# Side-chain swaps in a nanobody against a PadR family regulator

The target, a Lactobacillus PadR family transcriptional regulator or one domain of it: MAIQIQTRLLEGTVLAFINQEDLYGYALTQQVQAVFNISESTIYPVLRRLKKEKYLVTYDEPFQGRNRRYYKITKAGKVELQIINAEWNEFKTKVDQVYRKKVNY

The starting nanobody (VHH): EVQLVESGGGLVKPGGSLRLSCAASGFTFSDHLMAWFRQAPGKEREFVSAITVSGYGVYADSVKGRFTISRDNAKNSLYLQMNSLRAEDTAVYYCAAKLKKGKGIFDPDANVWGQGTLVTVSS

Backbone model:
Amino acid sequence: MAIQIQTRLLEGTVLAFINQEDLYGYALTQQVQAVFNISESTIYPVLRRLKKEKYLVTYDEPFQGRNRRYYKITKAGKVELQIINAEWNEFKTKVDQVYRKKVNY
Amino acid sequence: EVQLVESGGGLVKPGGSLRLSCAASGFTFSDHLMAWFRQAPGKEREFVSAITVSGYGVYADSVKGRFTISRDNAKNSLYLQMNSLRAEDTAVYYCAAKLKKGKGIFDPDANVWGQGTLVTVSS
Repeated sequence: MAIQIQTRLLEGTVLAFINQEDLYGYALTQQVQAVFNISESTIYPVLRRLKKEKYLVTYDEPFQGRNRRYYKITKAGKVELQIINAEWNEFKTKVDQVYRKKVNY
Repeated sequence: EVQLVESGGGLVKPGGSLRLSCAASGFTFSDHLMAWFRQAPGKEREFVSAITVSGYGVYADSVKGRFTISRDNAKNSLYLQMNSLRAEDTAVYYCAAKLKKGKGIFDPDANVWGQGTLVTVSS
């Protein structure tokens, strides 16, 4: 069984994609699914939480007779992304250190 | 009672340096993310820097390369080394401790705040 992405890291993934450019929900889902094998039902709750915590805001643009809702990262969201990246690096370092000591024997 | 007390502010010329300190009490300092915010007259409070429990610093773009956040868990103290100061760095600087789980650091209810220390960068 392959390692599953943790929710905190999925939050960071979503913020990272939106930090590159504003994205509407379907486009974001496609980008995340290109990297991780996860469902829309896992991605949309993350979007809702990130908006509730004010790491993302939304705006509408007209598209083919209806509004398309884009997500935009806030200043708070950019800081949160940096914190998540730091937490990941700290976690990765600990795992690598254990594996180096145990696996190389 | 949770308390954060900032010190080290003052008047400094452009290009100069200051070191801010924040003394913390009333909580387990080493378990919490700590941050610095600042507020210039007539402006909203803005993020300056944060430091994780493990000591990894993150910075606003405007201060990267000039400011360094650090913590001393044995002394329950947070620091901000400010180098190459500019006029736009003039503000009241606030220490913040993120005590509420599940809230972001920009939510005012997530943090306990100090009273602030004034930094003035002027010729």

The site is mostly helical, running from target Ala76 to Glu90, with target Tyr55 in a nearby loop. Numbering is sequential along each chain and follows no antibody scheme.

In the starting binder, Leu33 in CDR1 rests against target Ile83, and framework Phe47 against target Val79. In CDR2, Thr52 and Ser54 hydrogen-bond to target Glu90, Tyr56 covers target Ala86, and Val58 meets target Gln82 and Ile83. In CDR3, Phe106 lies over target Ala76 and Val79.

Binding has not been measured; every structure and outcome here is a computational prediction. Each variant swaps binder residues in the reference, the best design so far, and is compared with it. The starting nanobody is the first reference.

## Variant 1: Val58 to Thr

Can a polar side chain of similar shape replace valine in CDR2?

Result: The swap is predicted to destabilize the complex. Val58 sits against target Gln82 and Ile83, whereas the Thr58 binder cannot be placed reliably. Threonine trades a methyl group for a hydroxyl, which may be costly to bury beside isoleucine. Valine stays.

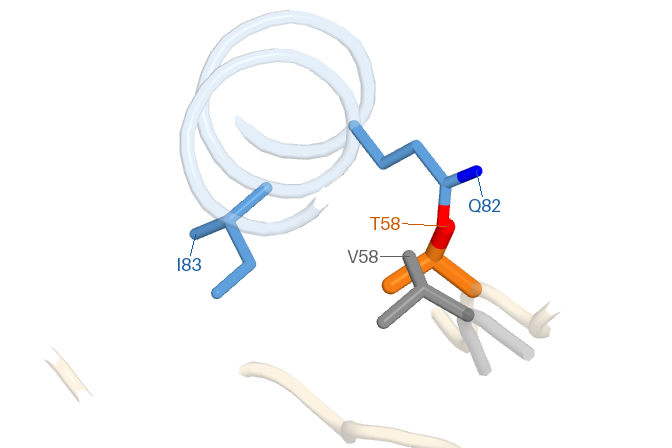
Binder Val58 to Thr beside target Gln82 and Ile83, with the old side chain in gray, the new one in orange and target residues in blue. Here and below, any dashes link polar atoms that lie close in one sampled model; a bond that most other predictions lack is treated as absent in the text.

## Variant 2: Phe106 to Lys

What happens when a CDR3 ring gives way to a charged chain?

Result: The calculation disfavors lysine. Phe106 covers target Ala76 and Val79, and with lysine no dependable arrangement of the complex emerges. These nonpolar target side chains probably offer nothing to offset burying a charge. The reference is unchanged.

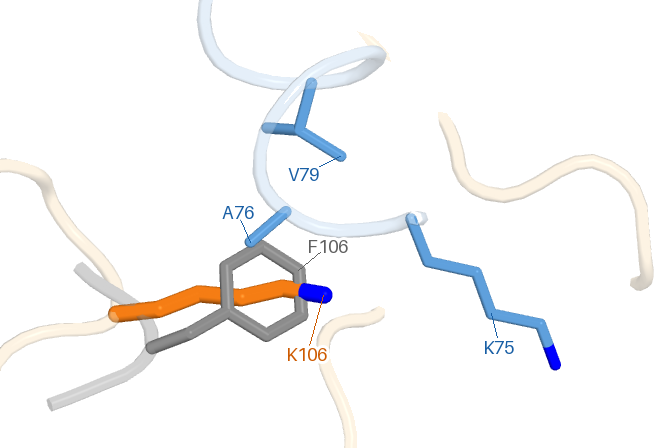
Binder Phe106 to Lys, with target Lys75, Ala76 and Val79.

## Variant 3: Gly102 to Arg and Phe106 to Met

How does CDR3 fare with an arginine and a methionine together?

Result: This variant ranks better and becomes the reference, carrying both swaps forward. Met106 keeps the ring's contacts with target Ala76 and Val79, while Arg102, like the glycine, only grazes target Glu53. The binder also settles into a different position. A flexible nonpolar chain may fit the patch more comfortably than a ring, but this comparison cannot divide the credit.

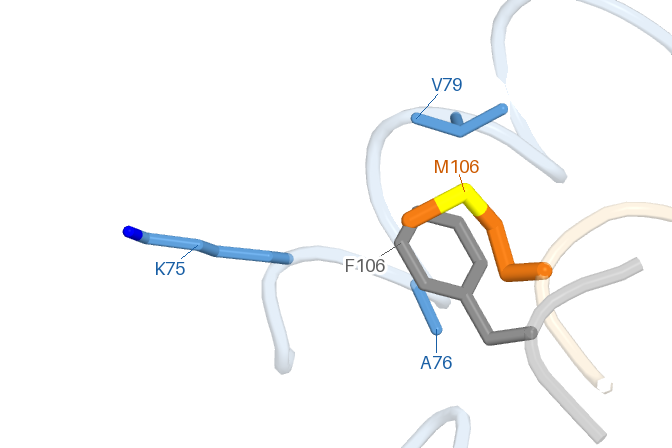
Binder Phe106 to Met, with target Lys75, Ala76 and Val79.

## Variant 4: Ile105 to Ala and Met106 to Phe

What if phenylalanine returns with a smaller CDR3 neighbor?

Result: The pair is expected to hurt and is dropped. Ile105 only brushes target Val79 and Ile83; in the repositioned binder, Ala105 meets target Tyr55 and makes a backbone hydrogen bond with target Glu80. Position 106 leaves target Ala76 and Val79 for Ile83 and a backbone hydrogen bond with Tyr55. The new bonds may not repay the loss of the original packing.

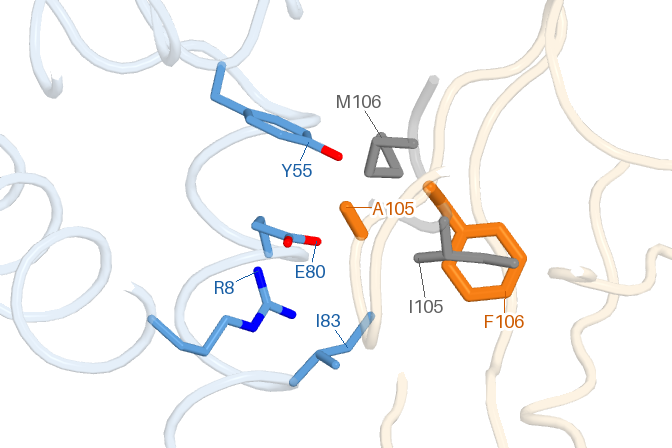
Binder Ile105 to Ala and Met106 to Phe near target Tyr55, Glu80 and Ile83, with the old binder overlaid on the new pose.

## Variant 5: Lys103 to Ile and Gly104 to Ser

How does CDR3 respond to giving up a charge and a glycine?

Result: It ranks worse, so the reference stands. Lys103 skims target Tyr55, and Ile103 has similarly faint contact with target Glu53 and Tyr55. Gly104 makes a backbone hydrogen bond with that tyrosine, whereas Ser104 simply leans against it. The lost bond is a plausible cause, though either swap could contribute.

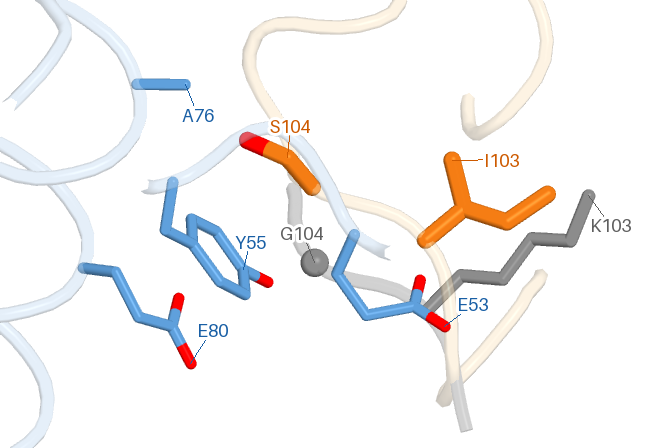
Binder Lys103 to Ile and Gly104 to Ser, with target Glu53, Tyr55, Ala76 and Glu80.

## Variant 6: Gly104 to Leu

What does a large nonpolar side chain do at this CDR3 position?

Result: Leucine is disfavored, and Gly104 stays. The backbone hydrogen bond with target Tyr55 gives way to packing against target Tyr55 and Glu80. Elsewhere, binder Tyr59 gains a backbone hydrogen bond with target Gln82, and binder Ile105 takes over from Leu33 against target Ile83. Both replacements of Gly104 lose the same bond, suggesting that glycine permits the loop shape it requires.

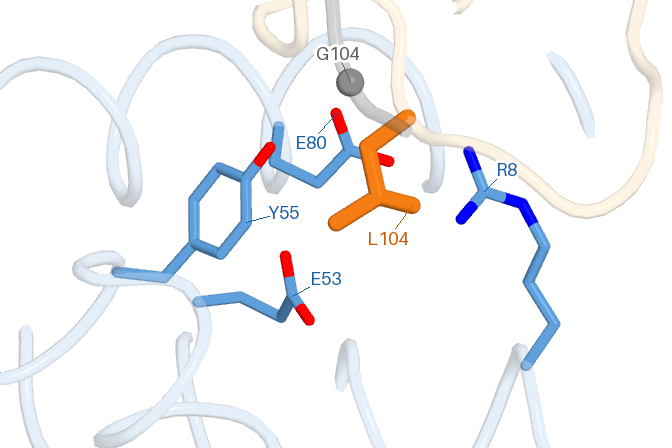
Binder Gly104 to Leu, with target Arg8, Glu53, Tyr55 and Glu80.

## Variant 7: Ser54 to Gly

What follows from removing this CDR2 side chain?

Result: The swap is predicted to stabilize the complex, and Gly54 joins the reference. By this stage Ser54 rests against target Glu90 without its starting hydrogen bond, and glycine hardly reaches that residue. Reduced contact does not itself explain the gain; extra backbone freedom may let the loop sit more easily.

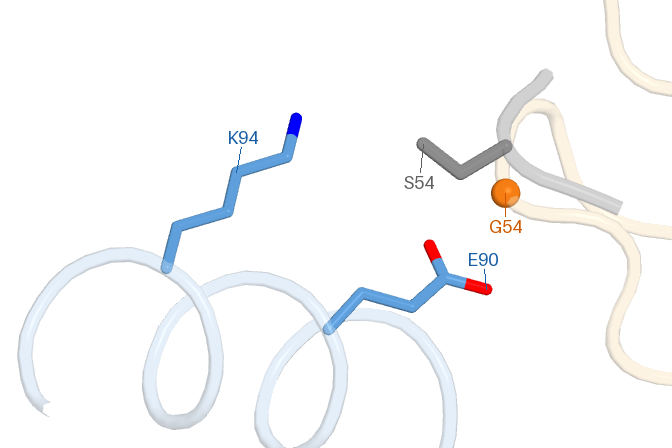
Binder Ser54 to Gly, with target Glu90 and Lys94.

## Variant 8: Gly54 to Lys and Gly55 to Asn

Can two CDR2 glycines take polar side chains, one of them positive?

Result: The variant ranks far worse and is set aside. Both glycines lightly touch target Glu90. Lys54 lies against that glutamate but also comes close to target Lys94, while Asn55 finds no consistent partner. Repulsion between the lysines is a likely contributor, though untested alone. A charge placed near an acidic residue must also suit that residue's neighbors.

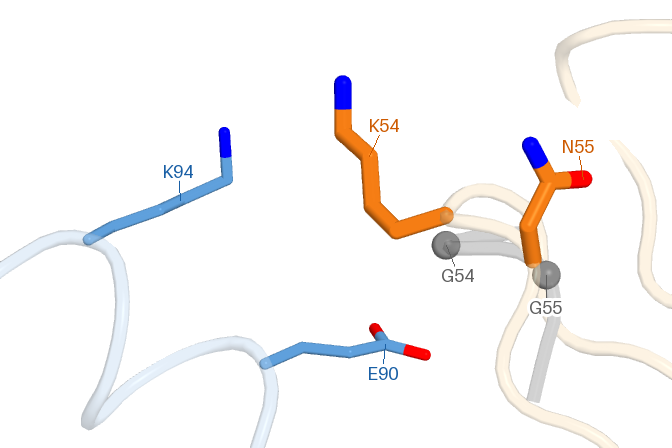
Binder Gly54 to Lys and Gly55 to Asn, with target Glu90 and Lys94.

## Variant 9: Met106 to Tyr

Does a ring bearing a hydroxyl suit this CDR3 position?

Result: Tyrosine is expected to hurt, so methionine remains. Both residues contact target Ala76 and Val79, leaving no lost partner to explain the difference. The broad, rigid ring may conform less well to this small patch.

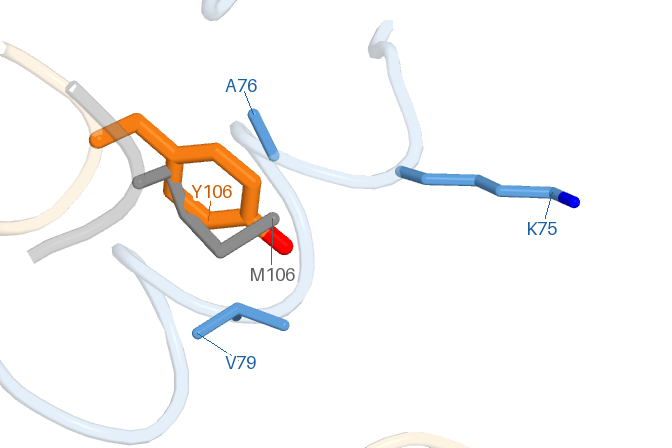
Binder Met106 to Tyr, with target Lys75, Ala76 and Val79.

## Variant 10: Gly55 to Ala

Does one added methyl group in CDR2 matter?

Result: The ranking is essentially unchanged, and the reference keeps glycine. Gly55 has only marginal contact with target Glu90, and Ala55 has no persistent contact with the target. The position appears to contribute little directly.

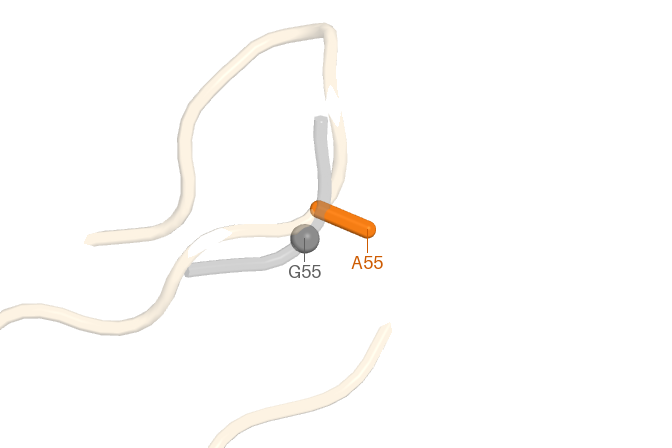
Binder Gly55 to Ala, with no target residue near enough to be drawn.

## Variant 11: Leu33 to Thr and Tyr56 to Phe

What comes of shortening a CDR1 side chain while removing a CDR2 hydroxyl?

Result: Together the swaps are predicted to destabilize the complex, and neither is kept. Thr33 does not maintain leucine's contact with target Ile83, whereas Phe56 covers target Ala86 as tyrosine does. This points toward lost nonpolar packing at position 33, although the paired change cannot establish it.

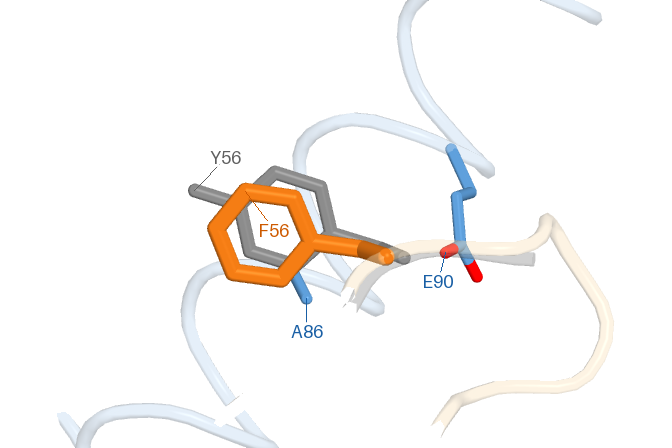
Binder Tyr56 to Phe, with target Ala86 and Glu90.

## Variant 12: Tyr56 to Ser

How does a small polar residue compare with the CDR2 ring?

Result: Serine is favored by the calculation and enters the reference. Tyr56 lies against target Ala86, while Ser56 hydrogen-bonds to target Glu90 through both backbone and side chain. A carboxylate is a good hydrogen-bond acceptor, and supplying it with donors seems worth more here than covering the alanine.

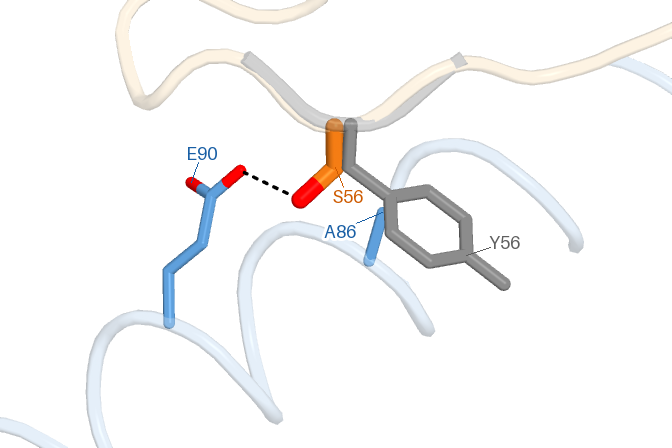
Binder Tyr56 to Ser, with target Ala86 and Glu90.

## Variant 13: Met106 to Phe

What does the original CDR3 phenylalanine do when restored alone?

Result: It ranks worse, and Met106 is retained. Either side chain reaches target Ala76 and Val79, so the preference probably reflects finer details of fit. This single swap supports a contribution from methionine in variant 3, while leaving the role of binder Arg102 open.

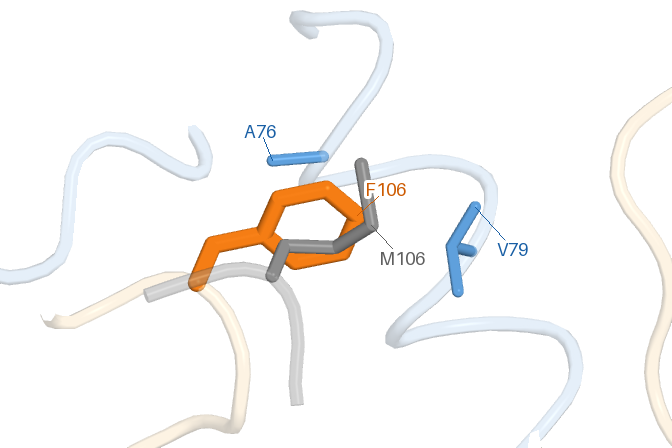
Binder Met106 to Phe, with target Ala76 and Val79.

## Variant 14: Ser56 to Trp

How does the largest aromatic side chain fare at this CDR2 position?

Result: The calculation disfavors tryptophan, leaving serine in place. Trp56 spreads against target Asn89 and Glu90 but lacks serine's hydrogen bonds to the glutamate. Binder Gly54 picks up a backbone hydrogen bond to target Glu90, which apparently does not make up the difference.

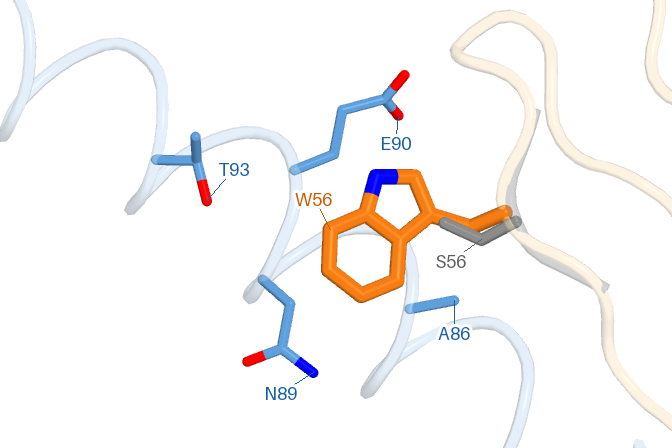
Binder Ser56 to Trp, with target Ala86, Asn89, Glu90 and Thr93.

## Variant 15: Thr52 to Tyr

Can one hydroxyl-bearing residue stand in for another in CDR2?

Result: This swap is predicted to destabilize the complex severely, and Thr52 stays. Threonine hydrogen-bonds to target Glu90; with tyrosine, the binder's placement becomes uncertain. Tyrosine holds its hydroxyl much farther from the backbone, so it may both miss the glutamate and crowd the helix.

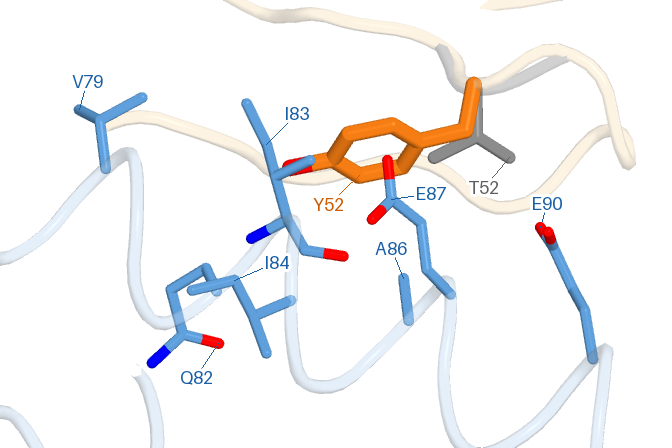
Binder Thr52 to Tyr, overlaid on the reference pose, with target residues including Ile83, Ala86, Glu87 and Glu90.

## Variant 16: Val58 to Trp

What does more nonpolar surface do at this CDR2 contact?

Result: Tryptophan ranks far worse and is not adopted. Valine fits against target Gln82 and Ile83, but the variant yields no trustworthy binding geometry. Taken with the threonine swap, this suggests a space that suits a side chain both compact and nonpolar.

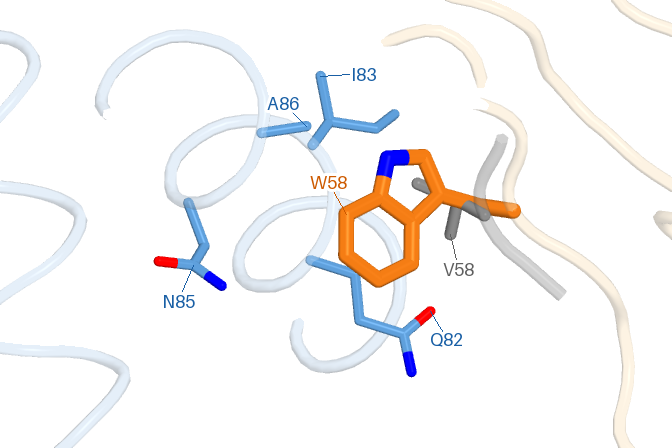
Binder Val58 to Trp, with target Gln82, Ile83, Asn85 and Ala86.

## Variant 17: Ser56 to Phe and Met106 to Phe

What happens with phenylalanine in both CDR2 and CDR3?

Result: The combination is expected to hurt greatly, so the reference holds. Phe56 exchanges the hydrogen bonds to target Glu90 for contact with target Ala86. Phe106 keeps methionine's partners, target Ala76 and Val79, but is already disfavored alone. Losing the bonds at position 56 plausibly adds to that cost.

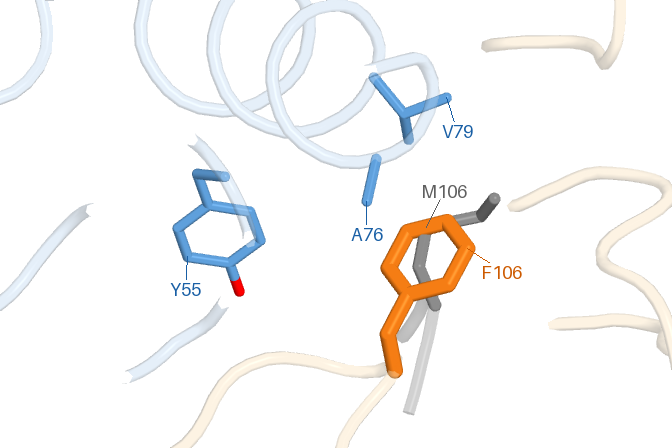
Binder Met106 to Phe, with target Tyr55, Ala76 and Val79.

## Variant 18: Gly55 to Asn and Ser56 to Thr

How do two somewhat larger polar residues affect CDR2?

Result: The calculation rates the pair about level with the reference, which is kept. Asn55, like glycine, only grazes target Glu90. Thr56 preserves the side-chain hydrogen bond to that glutamate, loses the backbone one and adds contact with target Ala86. These changes may roughly cancel.

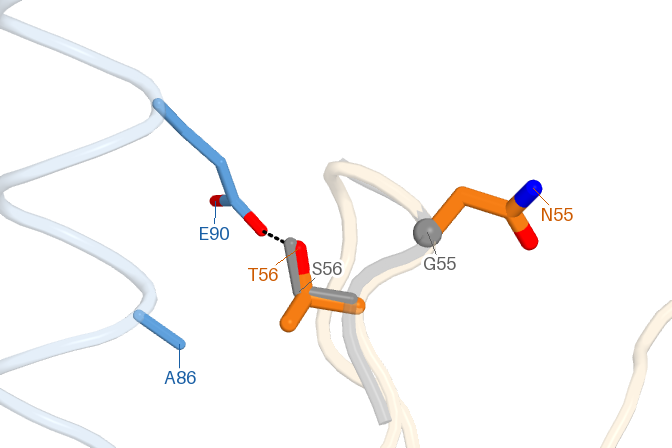
Binder Gly55 to Asn and Ser56 to Thr, with target Ala86 and Glu90.

## The best-ranked design

The best design overall is variant 12: EVQLVESGGGLVKPGGSLRLSCAASGFTFSDHLMAWFRQAPGKEREFVSAITVGGSGVYADSVKGRFTISRDNAKNSLYLQMNSLRAEDTAVYYCAAKLKKRKGIMDPDANVWGQGTLVTVSS

It carries Ser54 to Gly, Tyr56 to Ser, Gly102 to Arg and Phe106 to Met. It ranks far better than the start, and its interface is predicted with confidence.

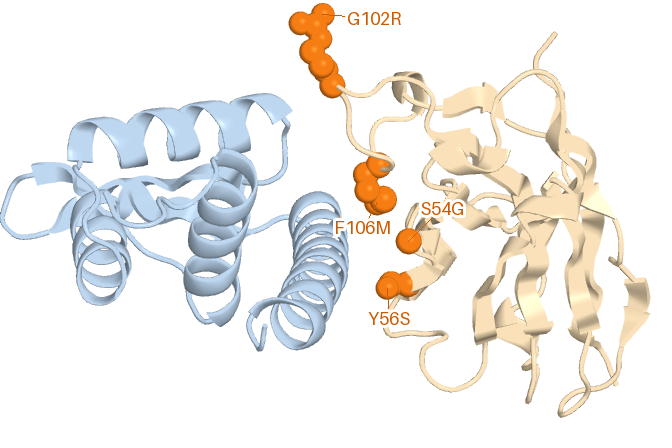
The whole final complex, with the target in pale blue, the binder in pale orange and side chains that differ from the start as orange spheres.

## What this target wants from a binder

The predictions favor nonpolar packing along the target helix: binder Met106 against target Ala76 and Val79, binder Val58 against target Gln82 and Ile83, and binder Leu33 against target Ile83. Flexible methionine is preferred at 106 and compact valine at 58. Binder Phe47 also covers target Val79, though no variant tests it.

At target Glu90, they favor short hydroxyl-bearing side chains on the binder: threonine at 52 and serine at 56, where threonine also appears tolerated. Glycine is the best-ranked residue tried at binder positions 54 and 104, while position 55 seems more permissive.

The calculations argue against aromatic rings at binder positions 52, 56, 58 and 106, a hydroxyl at 58, lysine at 106, and probably a positive charge near target Lys94. Across this site, they favor well-fitted nonpolar contacts and well-placed hydrogen bonds over added bulk.